Side-chain replacements in an antibody Fv against a fungal DRBM protein

The target is a DRBM domain-containing protein from Agaricomycetes.

Target sequence: MSQPSGYKMELNNYLQIRFRSTASLSWVYERVGPDHALQWTAIAYINNIEYGRGTNSQKGAAAEIAAYQTLVALSTSTS

Starting Fv, numbered sequentially along each chain: VH: EVKLEESGAELVRPGASVTLSCAASGYTSTNYVVHWVKQPPVGGLEWIGTLFANLGKAAYNQNFKGRATLTADKSSSTAYMELRSLTSEDSAVYYCTRLRLFRDSSGNLNSLFYWGQGTSVTVSS VL: DIQMTQSPSSLSASLGGKVTITCQSSQDIGSMLGWYQHKPGKGPRLLIHYTSRLLPDIPSRFSGSGSGRDYSFSISNLEPEDTATYYCLQYYNPHLTFGAGTKLELK

The predicted pose of the binder on its target:
């Protein structure tokens, strides 16, 4: 099964629609592990609070996981 | 408390389609993330797909891609799964579940899963 | 795809005893792992979420621990009602994946 995609784009779209800006969103990327098994960790922050984090061998896929978690948290917190 | 009510049991012929429903109550809900899973008679759960109701975006297990469609009616807080081209291997109990992720007042990450009671689907000739 | 490797596949244990079940994920899942109980004729009953947090009304004799890729679930003071099949699940990404299960029987 392939990794889901498009969540980073959807997160940007959500923030643009709701807040007219993505300024609340910031990213941190870390490389971890030995060179032959290198992993990327992506961390998404909303107003400097961690909302999502993902780890994957591909930087983009790590960001997709973090964006997914951030989207779920922002979406379910509006209730 | 959140309560998920799934539609009633289905008896269908091979090749047919079914549409299962999952209605939320007890929580003013946007119902943004719904997972659908299959419980065969033997073995554990198998993931079918996940719907972000607010975004209209779904992700599907490859085993069900092309045969399953996830939708939602936000005004009734009801999620739907259509499963097409049924075979006897699709006879199972199907569950909806909601995932809620949030940070509590202390800043700690929390998660909640709400489960429906299941819908039995029997495919027989 | 996040693969969940659960062991053992079955257990036999005595009333009042303790059992431990493990799950290993194919990658770090950030402690976004739950444990559920399944009995024939009943729906899944989620016991633990976020690795170690009990759901409401779940007795404290159920417990979970772990991090990264390695997770454990234990039942102490086993009671007859604990006869069931137990599964781990990860919800780190939308592709939910599940362990193959552990069937627990009490003597």
């Amino acid at each position: 099964m392939s990794q889901p995609s498009g969540y980073k784009m959807e997160l940007n779209n959500y923030l643009q629609i709701r807040f007219r800006s993505t300024a609340s969103l910031s990213w941190v990327y870390e490389r971890v592990g030995p060179d032959h098994a290198l992993q990327w960790t992506a961390i998404a922050y909303i107003n400097n609070i961690e909302y999502g984090r993902g780890t994957n061998s591909q930087k983009g896929a790590a960001a997709e996981i973090a964006a997914y978690q951030t989207l779920v948290a922002l979406s379910t917190s509006t209730s | 408390e959140v309560k998920l009510e799934e539609s009633g049991a289905e008896l269908v012929r091979p090749g047919a389609s079914v549409t299962l429903s999952c209605a939320a109550s007890g929580y003013t809900s946007t119902n943004y993330v719904v997972h659908w899973v299959k419980q065969p008679p033997v073995g554990g759960l198998e993931w079918i797909g996940t719907l972000f109701a607010n975004l209209g975006k779904a992700a599907y297990n490859q085993n069900f891609k092309g045969r399953a469609t996830l939708t939602a009616d936000k005004s009734s807080s009801t999620a739907y799964m259509e499963l097409r081209s049924l075979t006897s291997e699709d006879s199972a109990v199907y569950y909806c579940t909601r995932l809620r992720l949030f940070r509590d007042s202390s800043g700690n990450l929390n998660s909640l899963f709400y489960w429906g009671q299941g819908t039995s689907v029997t495919v027989s000739s | 795809d996040i693969q969940m490797t659960q062991s053992p596949s079955s257990l036999s244990a005595s009333l009042g005893g303790k059992v431990t079940i493990t799950c290993q994920s194919s990658q770090d899942i950030g402690s976004m792992l739950g444990w559920y109980q399944h009995k024939p004729g009943k729906g899944p009953r989620l016991l633990i979420h976020y690795t170690s947090r009990l759901l409401p009304d779940i007795p404290s004799r159920f417990s979970g621990s772990g991090s990264g890729r390695d997770y454990s679930f234990s039942i102490s003071n086993l009671e007859p009602e604990d006869t069931a099949t137990y599964y781990c699940l990860q919800y780190y990404n939308p592709h939910l994946t599940f362990g193959a299960g552990t069937k627990l029987e009490l003597k």

All structures and binding effects described here are computed, so however plausible, they are predictions rather than measurements.

Trial 1 makes heavy-chain L99→V in CDR-H3, where the leucine grazes target Y68, V72 and T76. Predicted affinity decreases relative to the starting design, which serves as the reference. The variant has no reliable pose, so the cause is unclear.

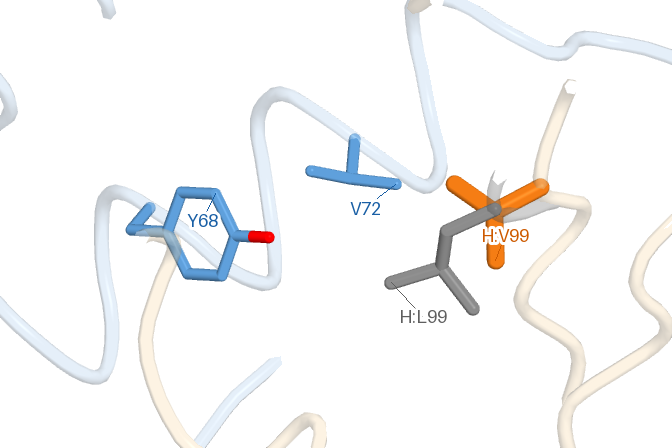
Heavy-chain L99→V near target Y68 and V72, with the old side chain gray, the new one orange and target residues blue. Throughout, dashed lines are the polar contacts of just the one model drawn; the text goes by what most predictions agree on, which may be fewer bonds.

Trial 2 tests light-chain Y91→N in CDR-L3, replacing a tyrosine in faint contact with target Y68. The change is computed to be unfavorable. The model cannot place this variant with confidence, and so small an original contact explains little.

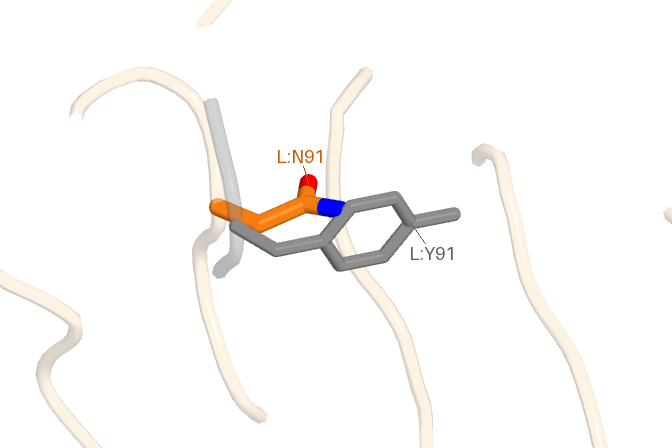
Light-chain Y91→N laid onto the earlier design's pose, with no target residue close enough to draw.

In trial 3, heavy-chain L55→K replaces a CDR-H2 leucine that rests against target L71. Predicted affinity is lower. No dependable pose emerges, but a charged lysine is plausibly a poor substitute in a greasy leucine-to-leucine contact.

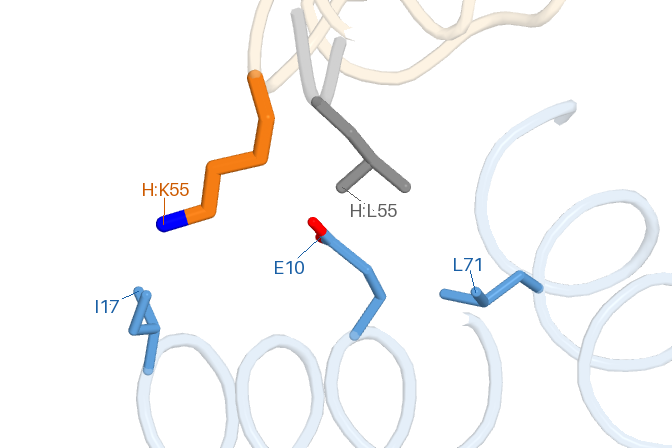
Heavy-chain L55→K beside target E10, I17 and L71.

Trial 4 is heavy-chain R103→Y in CDR-H3. The arginine lies against target I49 and hydrogen-bonds to the backbone of E50. The variant is inferior by the score. Its placement is uncertain, though tyrosine may lack the reach and flexibility to keep that bond.

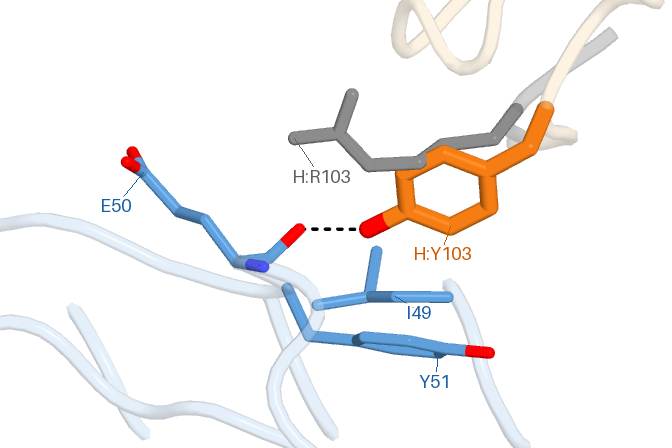
Heavy-chain R103→Y near target I49, E50 and Y51.

Trial 5 pairs heavy-chain R103→Y, again replacing the partner of target I49 and E50, with light-chain N93→D, at a CDR-L3 position that brushes target Y68. The pair is predicted to diminish binding, and the pose is again unresolved. The aspartate does not rescue the tyrosine, but its own effect cannot be read here.

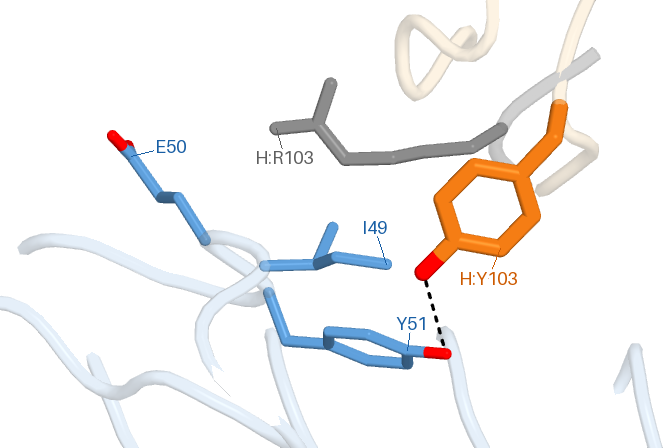
Heavy-chain R103→Y, one of the paired replacements, with target I49, E50 and Y51.

Trial 6 combines heavy-chain T30→S, at a CDR-H1 position without steady target contact, and heavy-chain L55→V, at the leucine touching target L71. Predicted affinity decreases. There is no trustworthy pose, and the two effects cannot be separated. Valine may be too short for L71, which, alongside the lysine result, would suggest that both length and hydrophobicity matter.

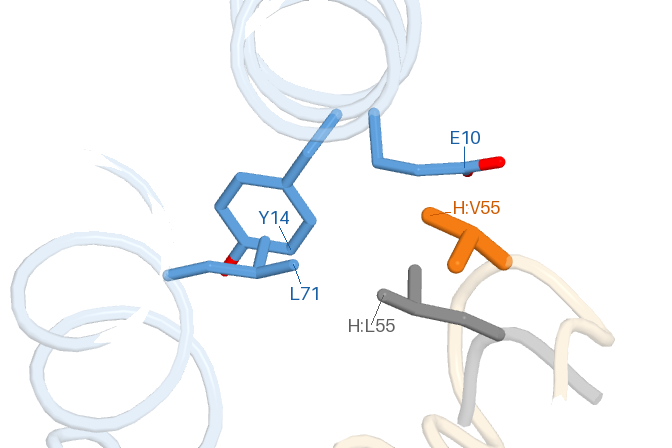
Heavy-chain L55→V near target E10, Y14 and L71.

Trial 7 joins heavy-chain K57→F with light-chain Y91→N. The CDR-H2 lysine hydrogen-bonds to the backbone of target S5 and leans on Y7, while the tyrosine only skims target Y68. Predicted affinity increases, and this variant becomes the reference. F57 lies against target Y7 and E10, and N91 hydrogen-bonds to Y68. Heavy-chain R100 and R103 lose their packing against target T76 and I49, respectively. An aromatic ring probably suits the surface around Y7, but F57 is never tested alone. Since N91 by itself was unfavorable, the gain can only be assigned to the pair.

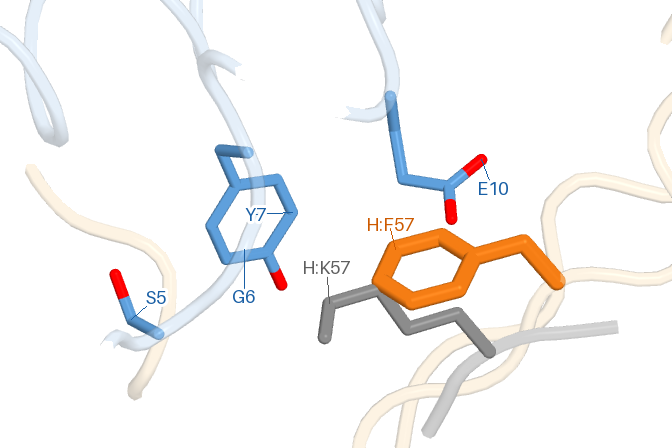
Heavy-chain K57→F with target S5, G6, Y7 and E10.

Trial 8 makes heavy-chain F57→P, removing the ring that meets target Y7 and E10. Predicted affinity is far lower. No convincing pose remains. Proline offers little surface to cover Y7 and restricts the backbone, so it may both erase a contact and distort CDR-H2.

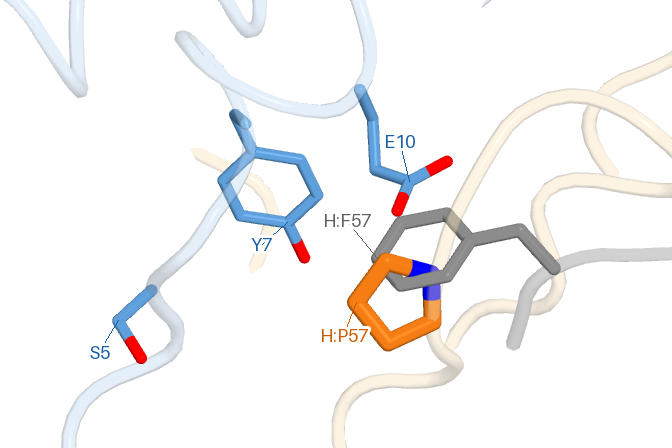
Heavy-chain F57→P near target S5, Y7 and E10.

Trial 9 returns to heavy-chain L99→V, now in a reference where the leucine sits against target V72. This time the replacement is computed to be favorable, and it is carried forward. The valine makes only light contact with V72 and T76, so added packing does not explain the gain. The contrast with trial 1 suggests that the preferred size here depends on the rest of the interface.

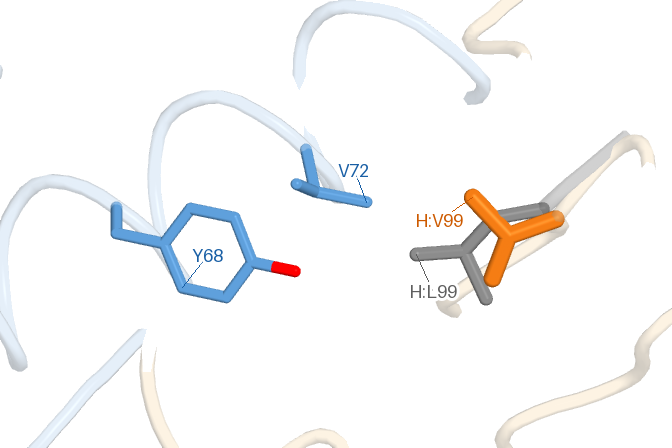
Heavy-chain L99→V with target Y68 and V72.

In trial 10, light-chain L96→P alters a CDR-L3 residue that just reaches target Y68. Predicted affinity decreases sharply. The proline has no steady target contact. Heavy-chain N54 gains hydrogen bonds to target S75 and T78, but heavy-chain V33 and L101 lose contacts with T76, and light-chain M32 leaves Q69. Such scattered changes suggest that the leucine supports the arrangement of the loops.

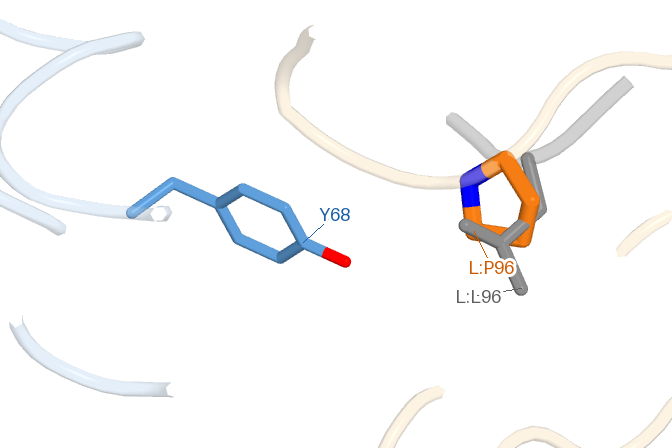
Light-chain L96→P beside target Y68.

Trial 11 tests light-chain N93→D on its own, where the asparagine brushes target I65 and Y68. The variant is superior by the score and becomes the reference. Aspartate keeps the same faint contacts, which leaves the gain unexplained. Its nearly identical shape makes an effect of charge or loop conformation plausible.

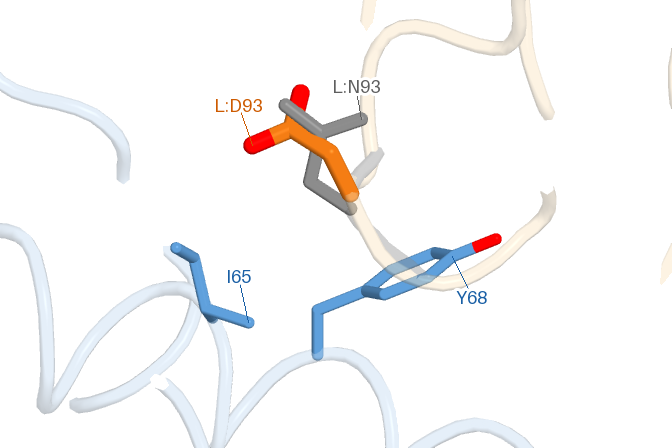
Light-chain N93→D near target I65 and Y68.

Trial 12 is light-chain P94→E, at a CDR-L3 proline nestled against target Y7 and Y68. It is predicted to diminish binding greatly. Glutamate still touches both tyrosines, but the pose shifts, with heavy-chain F52 gaining contact with Y68 and light-chain M32 losing Q69. Proline probably supplies both a rigid loop and a nonpolar face for these rings, and a flexible, charged residue offers neither.

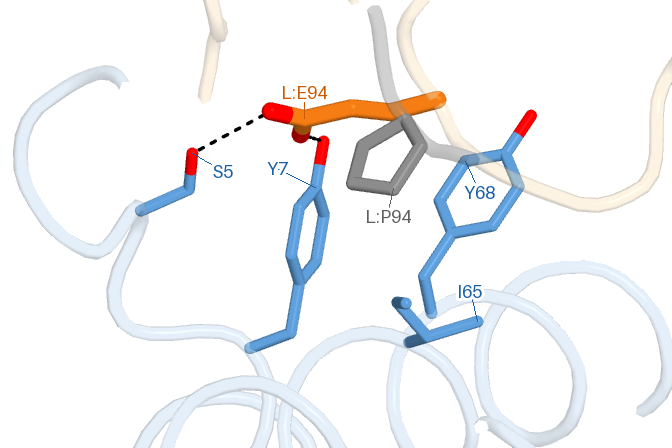
Light-chain P94→E with target S5, Y7, I65 and Y68.

Trial 13 makes heavy-chain N108→Y at a CDR-H3 position with no steady target contact. Predicted affinity is lower. The tyrosine finds no partner either. Heavy-chain Y32, F52 and V99 gain contacts with target S75, Y68 and T76, respectively, while heavy-chain L101 loses its backbone hydrogen bond to T76. The effect seems indirect, and these contacts give no clear reason for it.

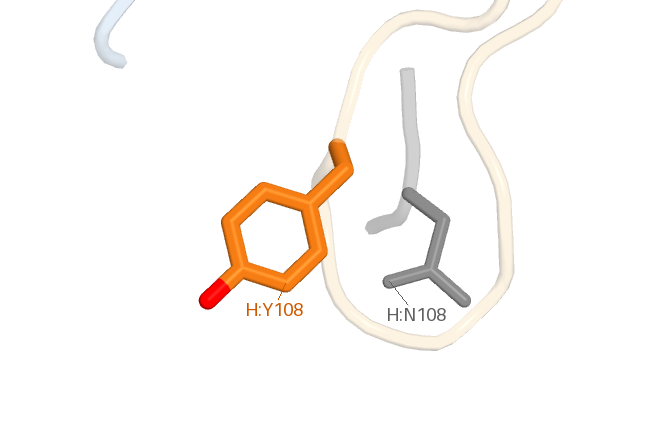
Heavy-chain N108→Y, with no target residue near enough to show.

Trial 14 introduces heavy-chain N110→P, replacing another CDR-H3 asparagine that lacks a stable target partner. This is predicted to boost binding, and the reference takes on the proline. P110 settles against target V72. Heavy-chain Y32 gains a backbone-to-backbone hydrogen bond with target S75, V33 meets S75, and F52 meets Y68. In exchange, heavy-chain L101 loses its V72 contact and T76 bond, and R103 its bond to E50. Since several of these shifts also occur in trial 13, the likelier explanation is proline's own nonpolar contact, perhaps with a stiffer loop.

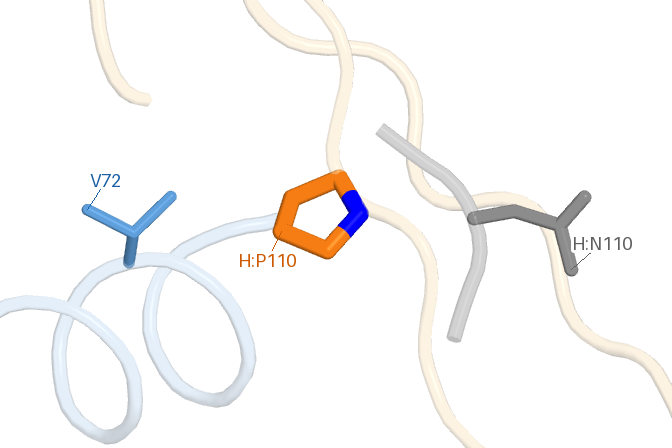
Heavy-chain N110→P near target V72, with the old binder laid onto the new pose.

Trial 15 tests light-chain Y92→N in CDR-L3. The tyrosine lies across target G54 and I65, its side chain hydrogen-bonds to the backbone of T55, and its own backbone bonds to Q69. Predicted affinity decreases. Asparagine retains only the Q69 bond. New contacts from heavy-chain N54 to target S75 and light-chain N91 to Q69 do not compensate, and heavy-chain N108 loses the contact it now has with target Y51. The short side chain apparently cannot bridge the target's helix and strand.

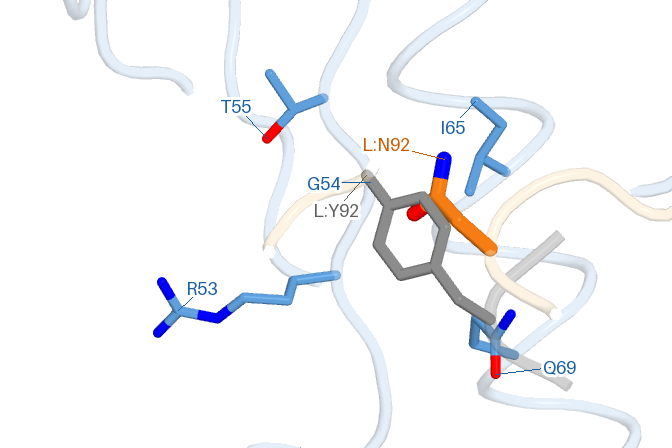
Light-chain Y92→N with target R53, G54, T55, I65 and Q69.

In trial 16, light-chain P94→N again replaces the proline against target Y7 and Y68. The change is computed to be strongly unfavorable. The Fv adopts a different pose, in which the asparagine touches target T55 and I65 and hydrogen-bonds to the T55 backbone. Since neutral asparagine and charged glutamate both fare badly, the loss of proline's shape is a likelier cause than charge alone.

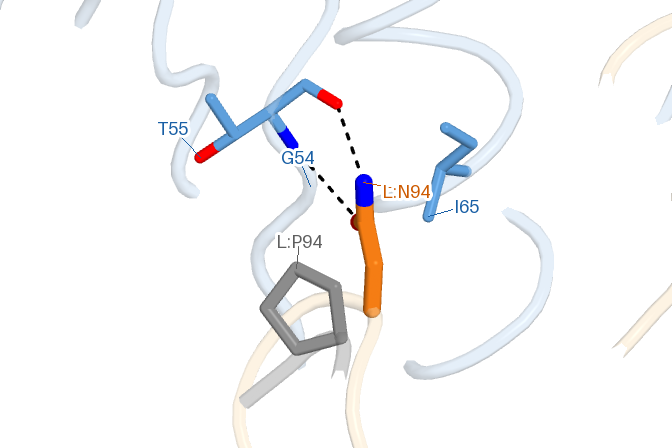
Light-chain P94→N near target G54, T55 and I65, with the old binder laid onto the new pose.

Trial 17 makes heavy-chain N54→W in CDR-H2, where the asparagine lightly touches target Y14 and S75. The variant is inferior by the score. Tryptophan packs against Y14, L74 and S75, but heavy-chain Y32 and V33 lose their hold on S75, and V99 loses V72. The bulky ring may gain its contacts by prying neighboring loops off the helix.

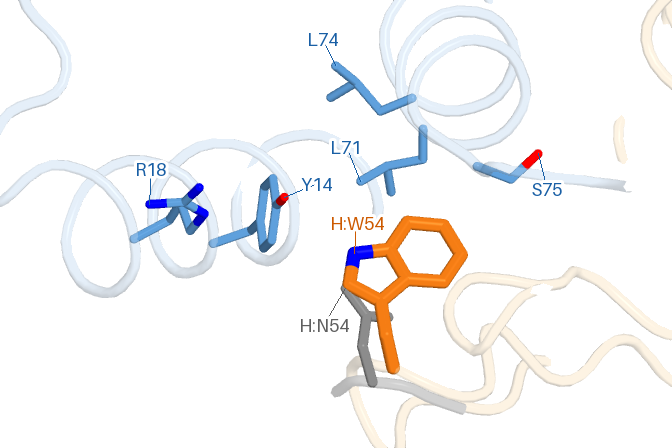
Heavy-chain N54→W among target Y14, R18, L71, L74 and S75.

Trial 18 combines heavy-chain R100→T, at a CDR-H3 arginine grazing target T76, with light-chain Y92→R, at the tyrosine engaging target G54, T55, I65 and Q69. Predicted affinity is much lower. T100 has no steady contact, and R92 keeps only I65. As the pose shifts, heavy-chain L55 and F57 gain contacts along the target helix, but V33 loses S75 and F52 loses Y7 and Y68. Losing the tyrosine probably contributes, as in trial 15, although the two replacements cannot be disentangled.

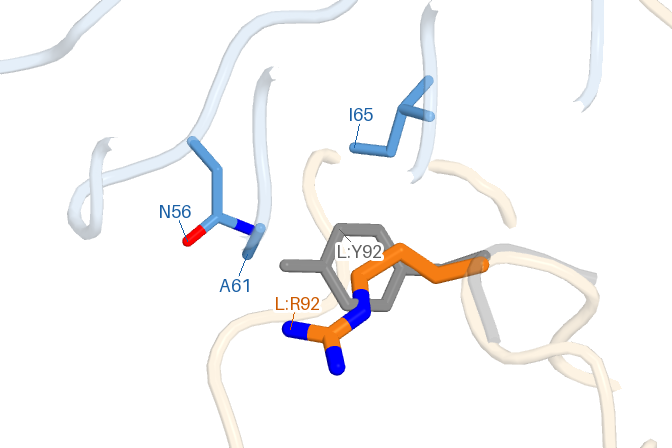
Light-chain Y92→R near target N56, A61 and I65, with the old binder laid onto the new pose.

The best design is the reference from trial 14, carrying heavy-chain K57→F, L99→V and N110→P with light-chain Y91→N and N93→D. Its modelled interface is confident, and its predicted affinity is far higher than that of the starting design.

Final sequence: VH: EVKLEESGAELVRPGASVTLSCAASGYTSTNYVVHWVKQPPVGGLEWIGTLFANLGFAAYNQNFKGRATLTADKSSSTAYMELRSLTSEDSAVYYCTRVRLFRDSSGNLPSLFYWGQGTSVTVSS VL: DIQMTQSPSSLSASLGGKVTITCQSSQDIGSMLGWYQHKPGKGPRLLIHYTSRLLPDIPSRFSGSGSGRDYSFSISNLEPEDTATYYCLQNYDPHLTFGAGTKLELK

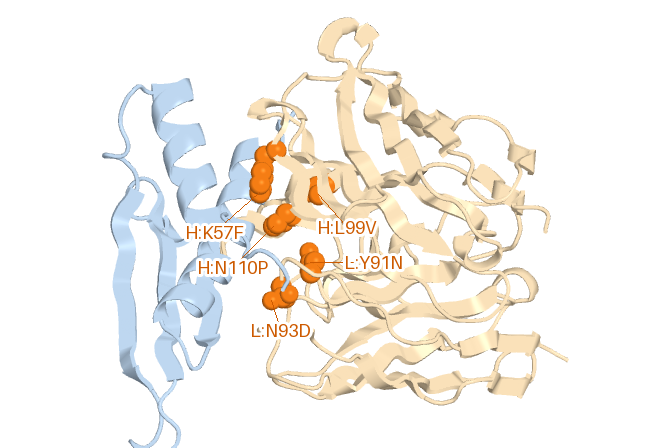
The whole final complex, with the target pale blue, the binder pale orange and side chains that differ from the start as orange spheres.

For this target, the predictions favor nonpolar coverage of the helical surface formed by Y7, Y68, L71 and V72. On the heavy chain, that means aromatic F52 and F57 against Y7, a full-length hydrophobic L55 against Y14 and L71, and compact V99 and P110 against V72, with the valine favored only once F57 and light-chain N91 are present. Heavy-chain S29, N31 and Y32 add hydrogen bonds to target L74, S75 and S77 at the helix end, while L101 covers A73, T76 and T78.

On the light chain, the predictions favor rigid P94 against the target's two tyrosines, and Y92, whose ring and hydroxyl together span helix and strand. Aspartate is preferred at 93, for reasons the contacts do not reveal. They argue against polar substitutes for light-chain P94, shortening light-chain Y92, proline at heavy-chain 57 or light-chain 96, lysine at heavy-chain 55, tyrosine at heavy-chain 103 or 108, and tryptophan at heavy-chain 54, where new contacts come at the expense of existing ones.